# Reshaping a nanobody's interface with a DUF4274 protein

The starting design is a nanobody that uses all three CDR loops and part of its framework to sit against a largely helical site on a DUF4274 domain-containing protein from Bacillales.

Target sequence: MIYFANDDHKRNFGRLIERFPEAYSNGEYLSACYLAAYPGIYKCFTLVEQEHGPFDWFIRSLDETAADETAALTGQTWRLAELAVNLWNGRPVNLADGIDVWDEVIFQTALQAICLRRSPSLVFTAADEAVCSDEKSCSA

Starting nanobody: QVQLQESGGGLVQAGGSLRLSCAASGNTDLLLLMGWYRQAPGKEREFVAAIGREGSTKYADSVKGRFTISRDNAKNTVYLQMNSLKPEDTAVYYCASILSDYWGQGTQVTVSS

Co-folded model of the target and the binder:
Amino acid sequence: MIYFANDDHKRNFGRLIERFPEAYSNGEYLSACYLAAYPGIYKCFTLVEQEHGPFDWFIRSLDETAADETAALTGQTWRLAELAVNLWNGRPVNLADGIDVWDEVIFQTALQAICLRRSPSLVFTAADEAVCSDEKSCSA
Amino acid sequence: QVQLQESGGGLVQAGGSLRLSCAASGNTDLLLLMGWYRQAPGKEREFVAAIGREGSTKYADSVKGRFTISRDNAKNTVYLQMNSLKPEDTAVYYCASILSDYWGQGTQVTVSS
Repeated sequence: MIYFANDDHKRNFGRLIERFPEAYSNGEYLSACYLAAYPGIYKCFTLVEQEHGPFDWFIRSLDETAADETAALTGQTWRLAELAVNLWNGRPVNLADGIDVWDEVIFQTALQAICLRRSPSLVFTAADEAVCSDEKSCSA
Repeated sequence: QVQLQESGGGLVQAGGSLRLSCAASGNTDLLLLMGWYRQAPGKEREFVAAIGREGSTKYADSVKGRFTISRDNAKNTVYLQMNSLKPEDTAVYYCASILSDYWGQGTQVTVSS
């Protein structure tokens, strides 16, 4: 079962994967959609204006030092957005800085994004994959 | 709370077709990503197809080209058209609200050789 911070996170995620249907099969898109859907991040941008990916607005802000689109980010959500861009395109991130500031909800959100980046099929899996970490448990 | 009810299952010869329906009721705001899963005896439940609210789709490799998922948002109903059925498609088919973990009771599909 995919972790979501709340129902708004879940609803936003549904909108994002419709806008970027590459997310169905591509871990870069999926993790980016999942993190952009977090309500504290989703409120920062207008979805229809994002042409290449869910974090176009944040990447532009980093490259061009424009602050207007990032004004609603907090210390926690800024570090979450940095993680999202790392999972998207490999831009370096200091994970320890994020871990130092994330509350439990944002920490679990970050962990889930990392798992989705590695294994995008998790969105569609009905079985509990944690139960099947041992191959002898999954032989049946 | 969402209630999901499948219909349209049955017995069909290999090569035949069936159309499954999934009617949803309750709080339909949570019907975002909808899908079909199936479970054959002794096997784990496996993904078949998914459809987003705006019509984007994903299929399991084993059904691509044979199955088509569609949706009528006005009727809160999701469909699975199954063509060129094989004995390996025999299973109980479940409708699901994928992101919200709501499930139907299932409908049996049996494909005879």

Numbering is sequential along each chain, with no antibody scheme. CDR1 lies against the target's K10, R11 and I17, CDR2 hydrogen-bonds to its E18 and Y24, and CDR3 reaches its M1, F4 and F13. Loop and framework side chains together surround the target's F124.

All structures and binding outcomes here are computed predictions, untested by experiment. Each trial modifies the incumbent, the best design so far, and its changes are kept only if they improve on it.

## CDR2 and its neighboring loops

Trial 1 makes E54→Q and S56→G. The binder's E54 bonds to target E18 through its backbone, while S56 hydrogen-bonds to target E18 and Y24. With these changes installed, the nanobody is predicted to be a far inferior binder. Q54 still rests on E18 without the bond, and G56 only grazes Y24. The missing hydrogen bonds are the likely cost.

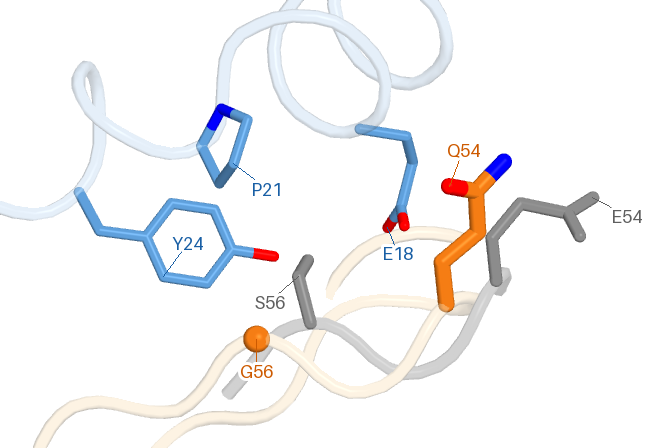
S56→G and E54→Q beside target E18, P21 and Y24, with old side chains gray, new ones orange and target residues blue. The close-ups each come from a single predicted structure, whose polar contacts are dashed; some don't hold up in repeat predictions, and the text doesn't count them.

Trial 2 makes S100→N and D101→E in CDR3, where S100 brushes target M1 and K10 and D101 rests on M1. The modelled association is weaker than the incumbent's. E101 keeps M1 and N100 brushes K10, but the binder's S56 loses its bond to target Y24, suggesting an indirect effect.

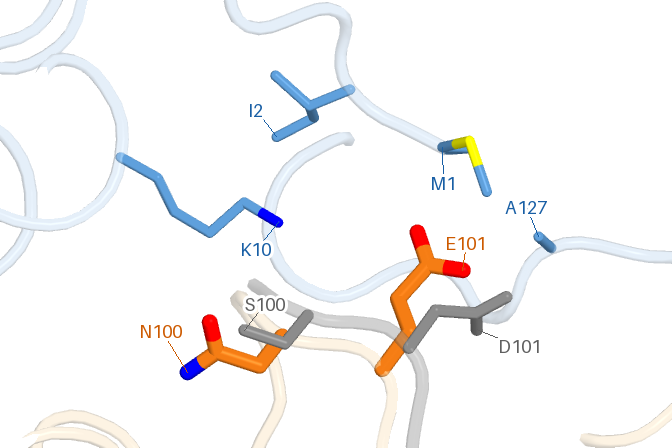
D101→E and S100→N near target M1, I2, K10 and A127.

Trial 3 pairs E54→R, at the contact with target E18, with D101→Q, at the contact with target M1. The variant shows poorer predicted binding. Q101 moves to target A127, and R54 touches E18 with neither a salt bridge nor the old backbone bond. Placing opposite charges together is apparently not enough.

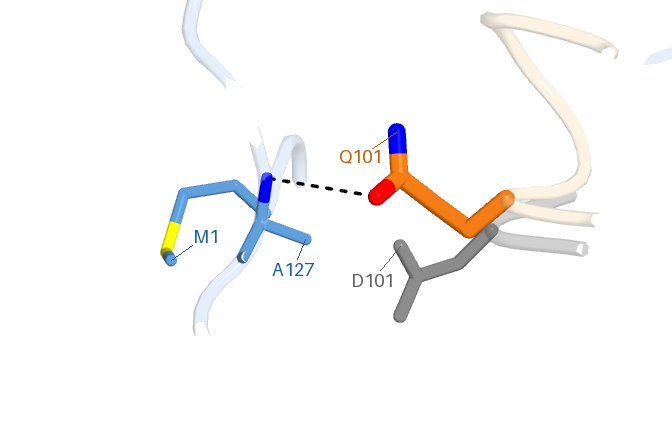
D101→Q with target M1 and A127.

Trial 4 makes S56→V and T57→L, replacing the serine bonded to target E18 and Y24 and a threonine that skims Y24. Computed recognition of the target is much poorer. L57 leans on Y24, but V56 makes no lasting contact. Added hydrophobic packing probably cannot replace the serine's hydroxyl.

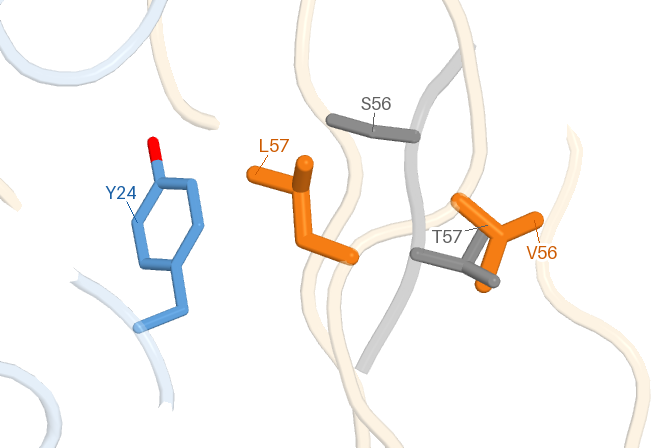
S56→V and T57→L beside target Y24, with the old binder laid onto the new pose.

Trial 5 combines L33→M with T57→R. The binder's L33 touches target I17, Y24 and F124, and T57 lies at the edge of Y24. Predicted binding deteriorates sharply. Both new residues keep the same partners, but binder K58 loses its bond to the Y24 backbone and binder R45 leaves target A126. Longer side chains may disturb the seating, though neither change is isolated.

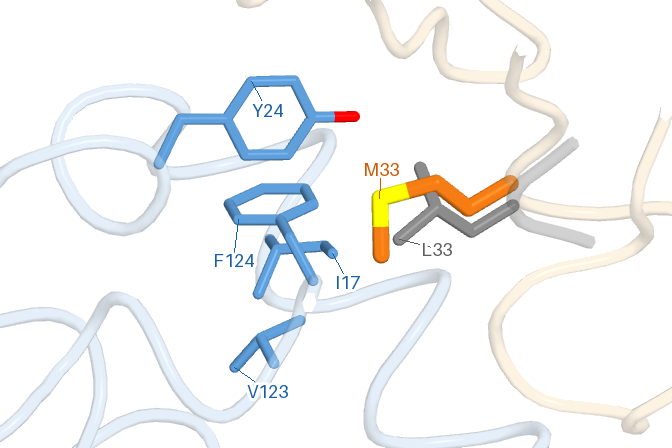
L33→M among target I17, Y24, V123 and F124.

Trial 6 makes R53→Y, where the backbone bonds to target E18, and D101→N, against target M1. Swapping these in is expected to give a stronger binder, and the variant becomes the incumbent. Y53 keeps the backbone bond, while N101 keeps M1 and hydrogen-bonds to target D128. The binder's L30 and I98 also gain contact with target D7 and V123, respectively. A short, neutral amide may suit acidic D128, but the tyrosine could contribute too.

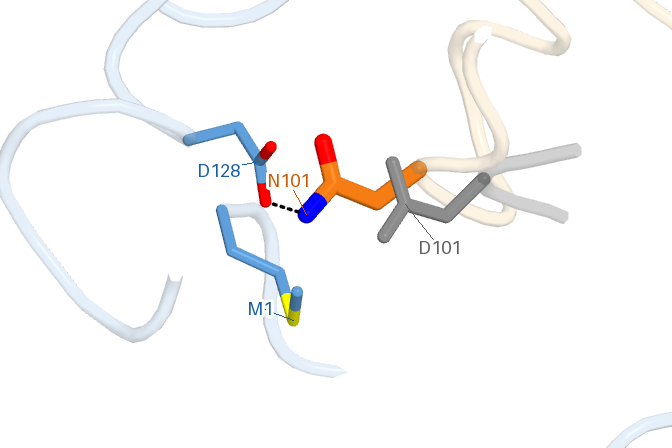
D101→N with target M1 and D128.

## The loops at the center of the interface

Trial 7 makes I98→T and L99→A. The binder's I98 covers target V123 and F124, and L99 nestles against target F4, K10 and F13. With both installed, the design is predicted to be far inferior to the incumbent. No reliable pose emerges, plausibly because too much hydrophobic surface is gone.

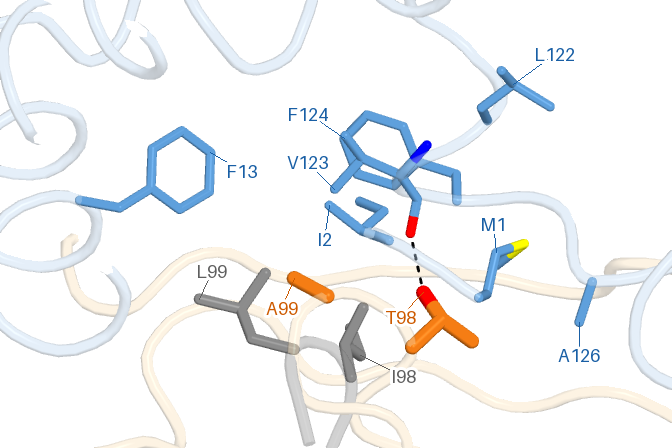
L99→A and I98→T with target residues including F13, V123 and F124.

Trial 8 makes G52→P, at a glycine just touching target E18 and Y24, and I98→V, over target V123 and F124. The computed association is much weaker, and the binder cannot be placed with confidence. Proline may distort CDR2, although the shorter valine could also matter.

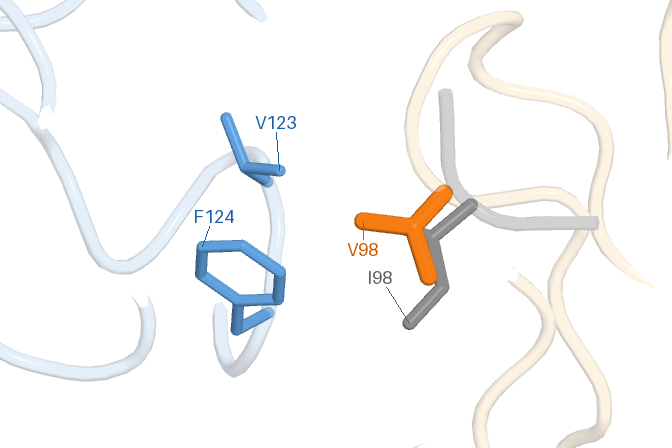
I98→V beside target V123 and F124.

Trial 9 makes L32→N and L33→F in CDR1. The first leucine lies on target K10 and R11, the second beside target I17, Y24 and F124. This variant shows far poorer predicted binding. N32 has only glancing contacts, and F33 meets target G14, I17, E18 and Y24 but not F124. Lost nonpolar packing at 32, an ill-fitting ring at 33, or both may be responsible.

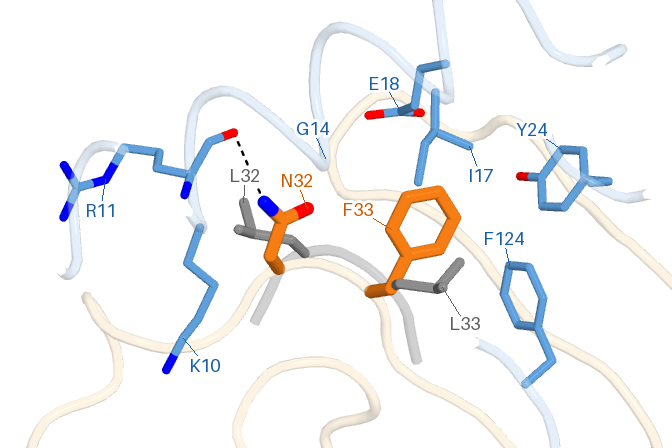
L33→F and L32→N with target K10, R11, G14, I17, E18, Y24 and F124.

Trial 10 tries L32→I, against target K10 and R11, with S100→R, whose serine hydrogen-bonds to K10 in the incumbent. Modelled recognition is about equal, so the incumbent stays. I32 preserves the packing and adds target G14, while R100 merely brushes K10. Another aliphatic residue seems acceptable at 32, and the serine's bond appears dispensable.

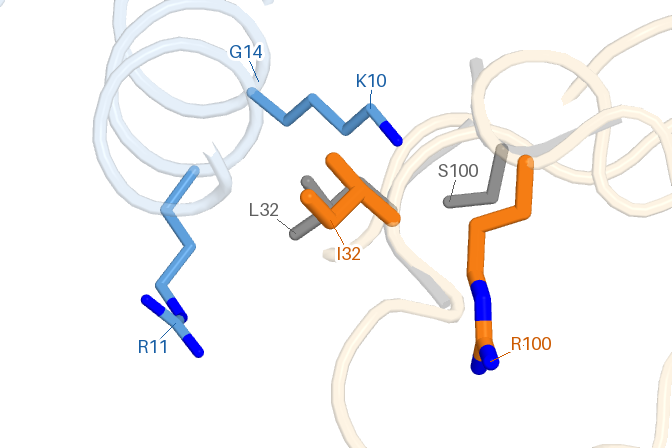
L32→I and S100→R near target K10, R11 and G14.

Trial 11 makes G52→F and Y53→S. The glycine skims target E18 and Y24, and the tyrosine's backbone bonds to E18. Predicted binding falls steeply. There is no trustworthy pose to inspect, but a ring may not fit where glycine sits.

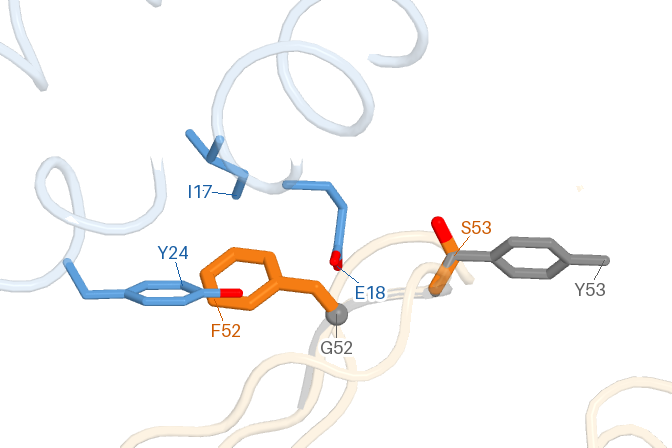
G52→F and Y53→S near target I17, E18 and Y24, with the variant laid onto the earlier design's pose.

Trial 12 makes I98→L, over target V123 and F124, and S100→T, at the bond to target K10. These swaps are expected to leave a roughly equivalent binder, and they are not kept. L98 holds F124 but lets go of V123, and T100 hardly reaches K10. Keeping a side chain of this size on F124 may be what counts.

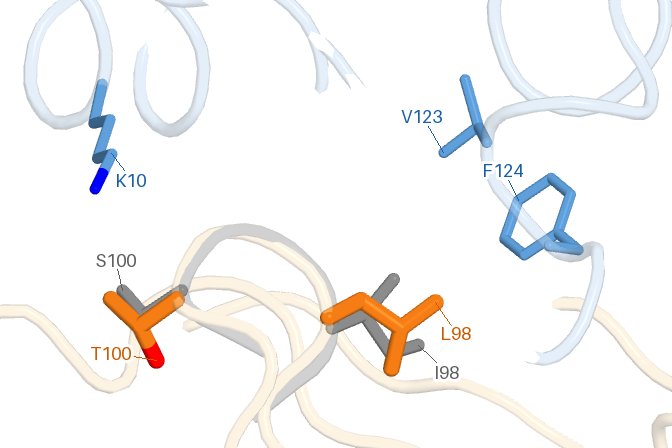
I98→L and S100→T with target K10, V123 and F124.

Trial 13 combines G52→F, beside target E18 and Y24, with S100→R, at the bond to target K10. With this pair installed, the binder is predicted to be far inferior, and it finds no dependable pose. Since R100 is tolerated in trial 10, suspicion falls on the phenylalanine.

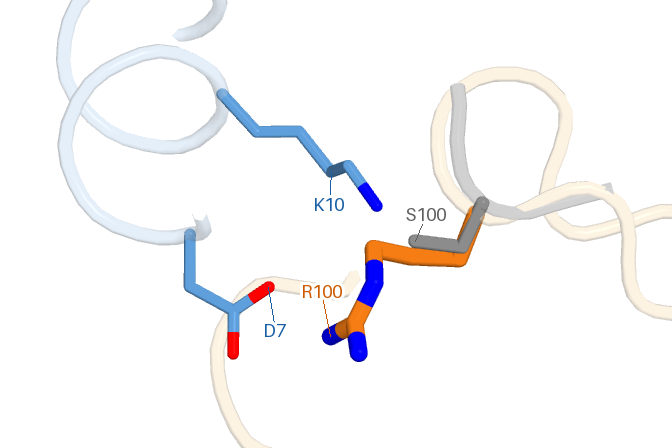
S100→R near target D7 and K10, with the variant laid onto the earlier design's pose.

## Along the target's N-terminal region

Trial 14 makes L32→V, against target K10 and R11, and L99→F, against target F4, K10 and F13. The modelled association is stronger, and this variant becomes the incumbent. F99 keeps the leucine's partners, while V32 retains only R11. The backbones of binder G55 and S56 gain bonds to target E18 and Y24, respectively, though binder L33 leaves target I17. An aromatic ring may fit better beside the target's phenylalanines, but the two changes cannot be separated.

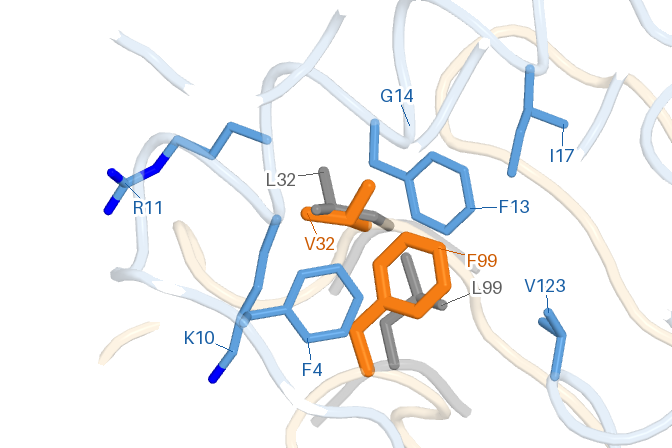
L99→F and L32→V with target residues including F4, K10, R11 and F13.

Trial 15 makes S56→I, at the bonds to target E18 and Y24, and F99→R, against target F4, K10 and F13. The variant shows much poorer computed binding, with no credible pose. Losing the hydroxyl and putting a positive charge beside aromatic rings and a lysine are both plausible causes.

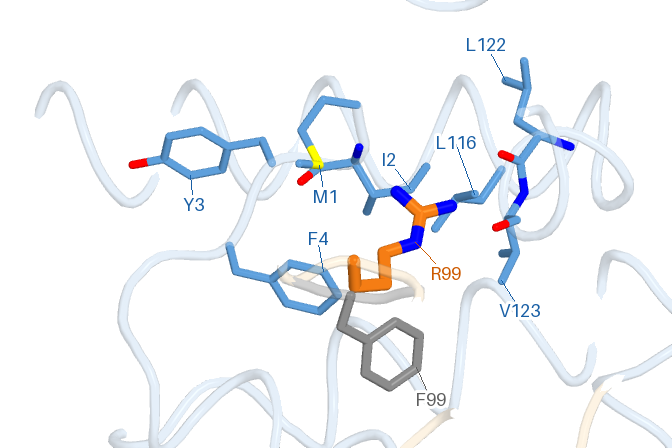
F99→R near target residues including M1, F4 and V123, with the variant laid onto the earlier design's pose.

Trial 16 makes L30→R and G55→L. The leucine rests on target D7, and the glycine's backbone bonds to target E18. Predicted recognition is far poorer than the incumbent's. Yet R30 forms a salt bridge with D7 and L55 keeps its bond, so these contacts do not explain the drop. Binder S56 loses its backbone bond to target Y24, which may indicate a strained CDR2 turn.

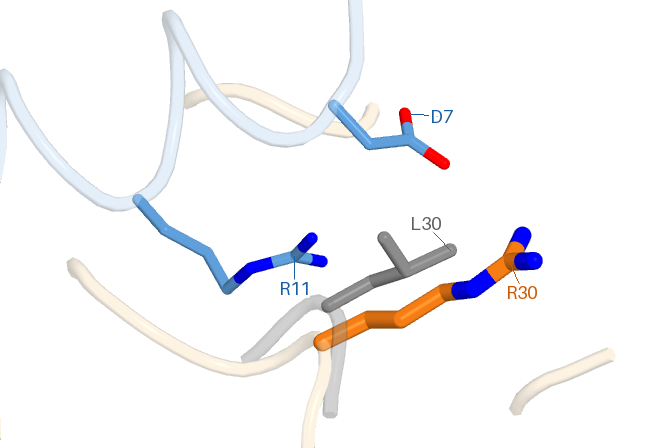
L30→R beside target D7 and R11.

Trial 17 makes F99→E and S100→K, replacing the ring against target F4, K10 and F13 and the serine bonded to K10. Modelled binding deteriorates greatly. The pose shifts: E99 keeps only F4, K100 reaches target S121, L122 and V123, and the binder's Y37 loses its hold on target F124. A charge at 99 probably fails to anchor the loop.

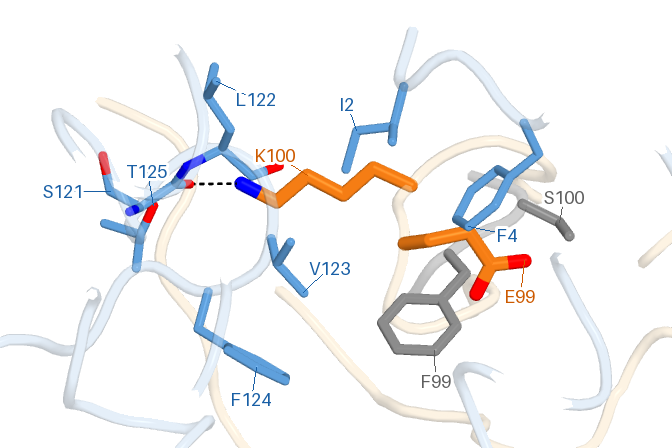
F99→E and S100→K with target residues including F4, S121, L122 and V123.

Trial 18 makes L30→A and V32→F, at residues resting on target D7 and R11, respectively. Swapping them in is expected to leave a weaker binder. A30 has no stable contact, F32 gains no partner beyond R11, and binder G55 loses its bond to target E18. The ring seemingly does not make up for these losses.

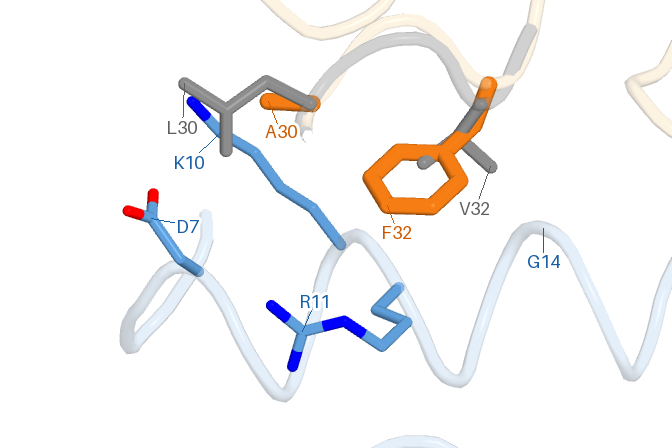
V32→F and L30→A near target D7, K10, R11 and G14.

## The whole interface

The best design comes from trial 14. It carries L32→V, R53→Y, L99→F and D101→N, has a confidently modelled interface, and is predicted to bind better than the start.

Final nanobody: QVQLQESGGGLVQAGGSLRLSCAASGNTDLLVLMGWYRQAPGKEREFVAAIGYEGSTKYADSVKGRFTISRDNAKNTVYLQMNSLKPEDTAVYYCASIFSNYWGQGTQVTVSS

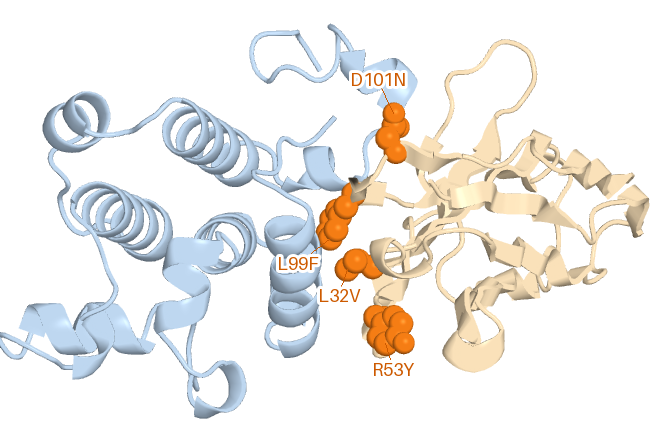
The final complex, with the target pale blue, the binder pale orange and side chains that differ from the start as orange spheres.

Because changes come in pairs, preferences at single positions are inferences. The predictions favor a large hydrophobic residue at binder position 99, phenylalanine in the best design, against target F4, K10 and F13. They favor isoleucine or leucine at 98 against target F124, which the binder's unchanged Y37, F47, A50 and K58 also surround. In CDR1, they favor aliphatic side chains: leucine at 30 and 33, and valine, leucine or isoleucine at 32.

Around target E18 and Y24, the favored binder keeps S56, the backbone hydrogen bonds of residues 53 to 56, and glycines at 52 and 55. Y53 and N101 are favored as a pair, although the bond to target D128 is absent from the final model, and position 100 tolerates some variety. The predictions argue against shrinking or charging position 99, removing the hydroxyl at 56, replacing the CDR2 glycines, or counting on an added opposite charge to improve binding.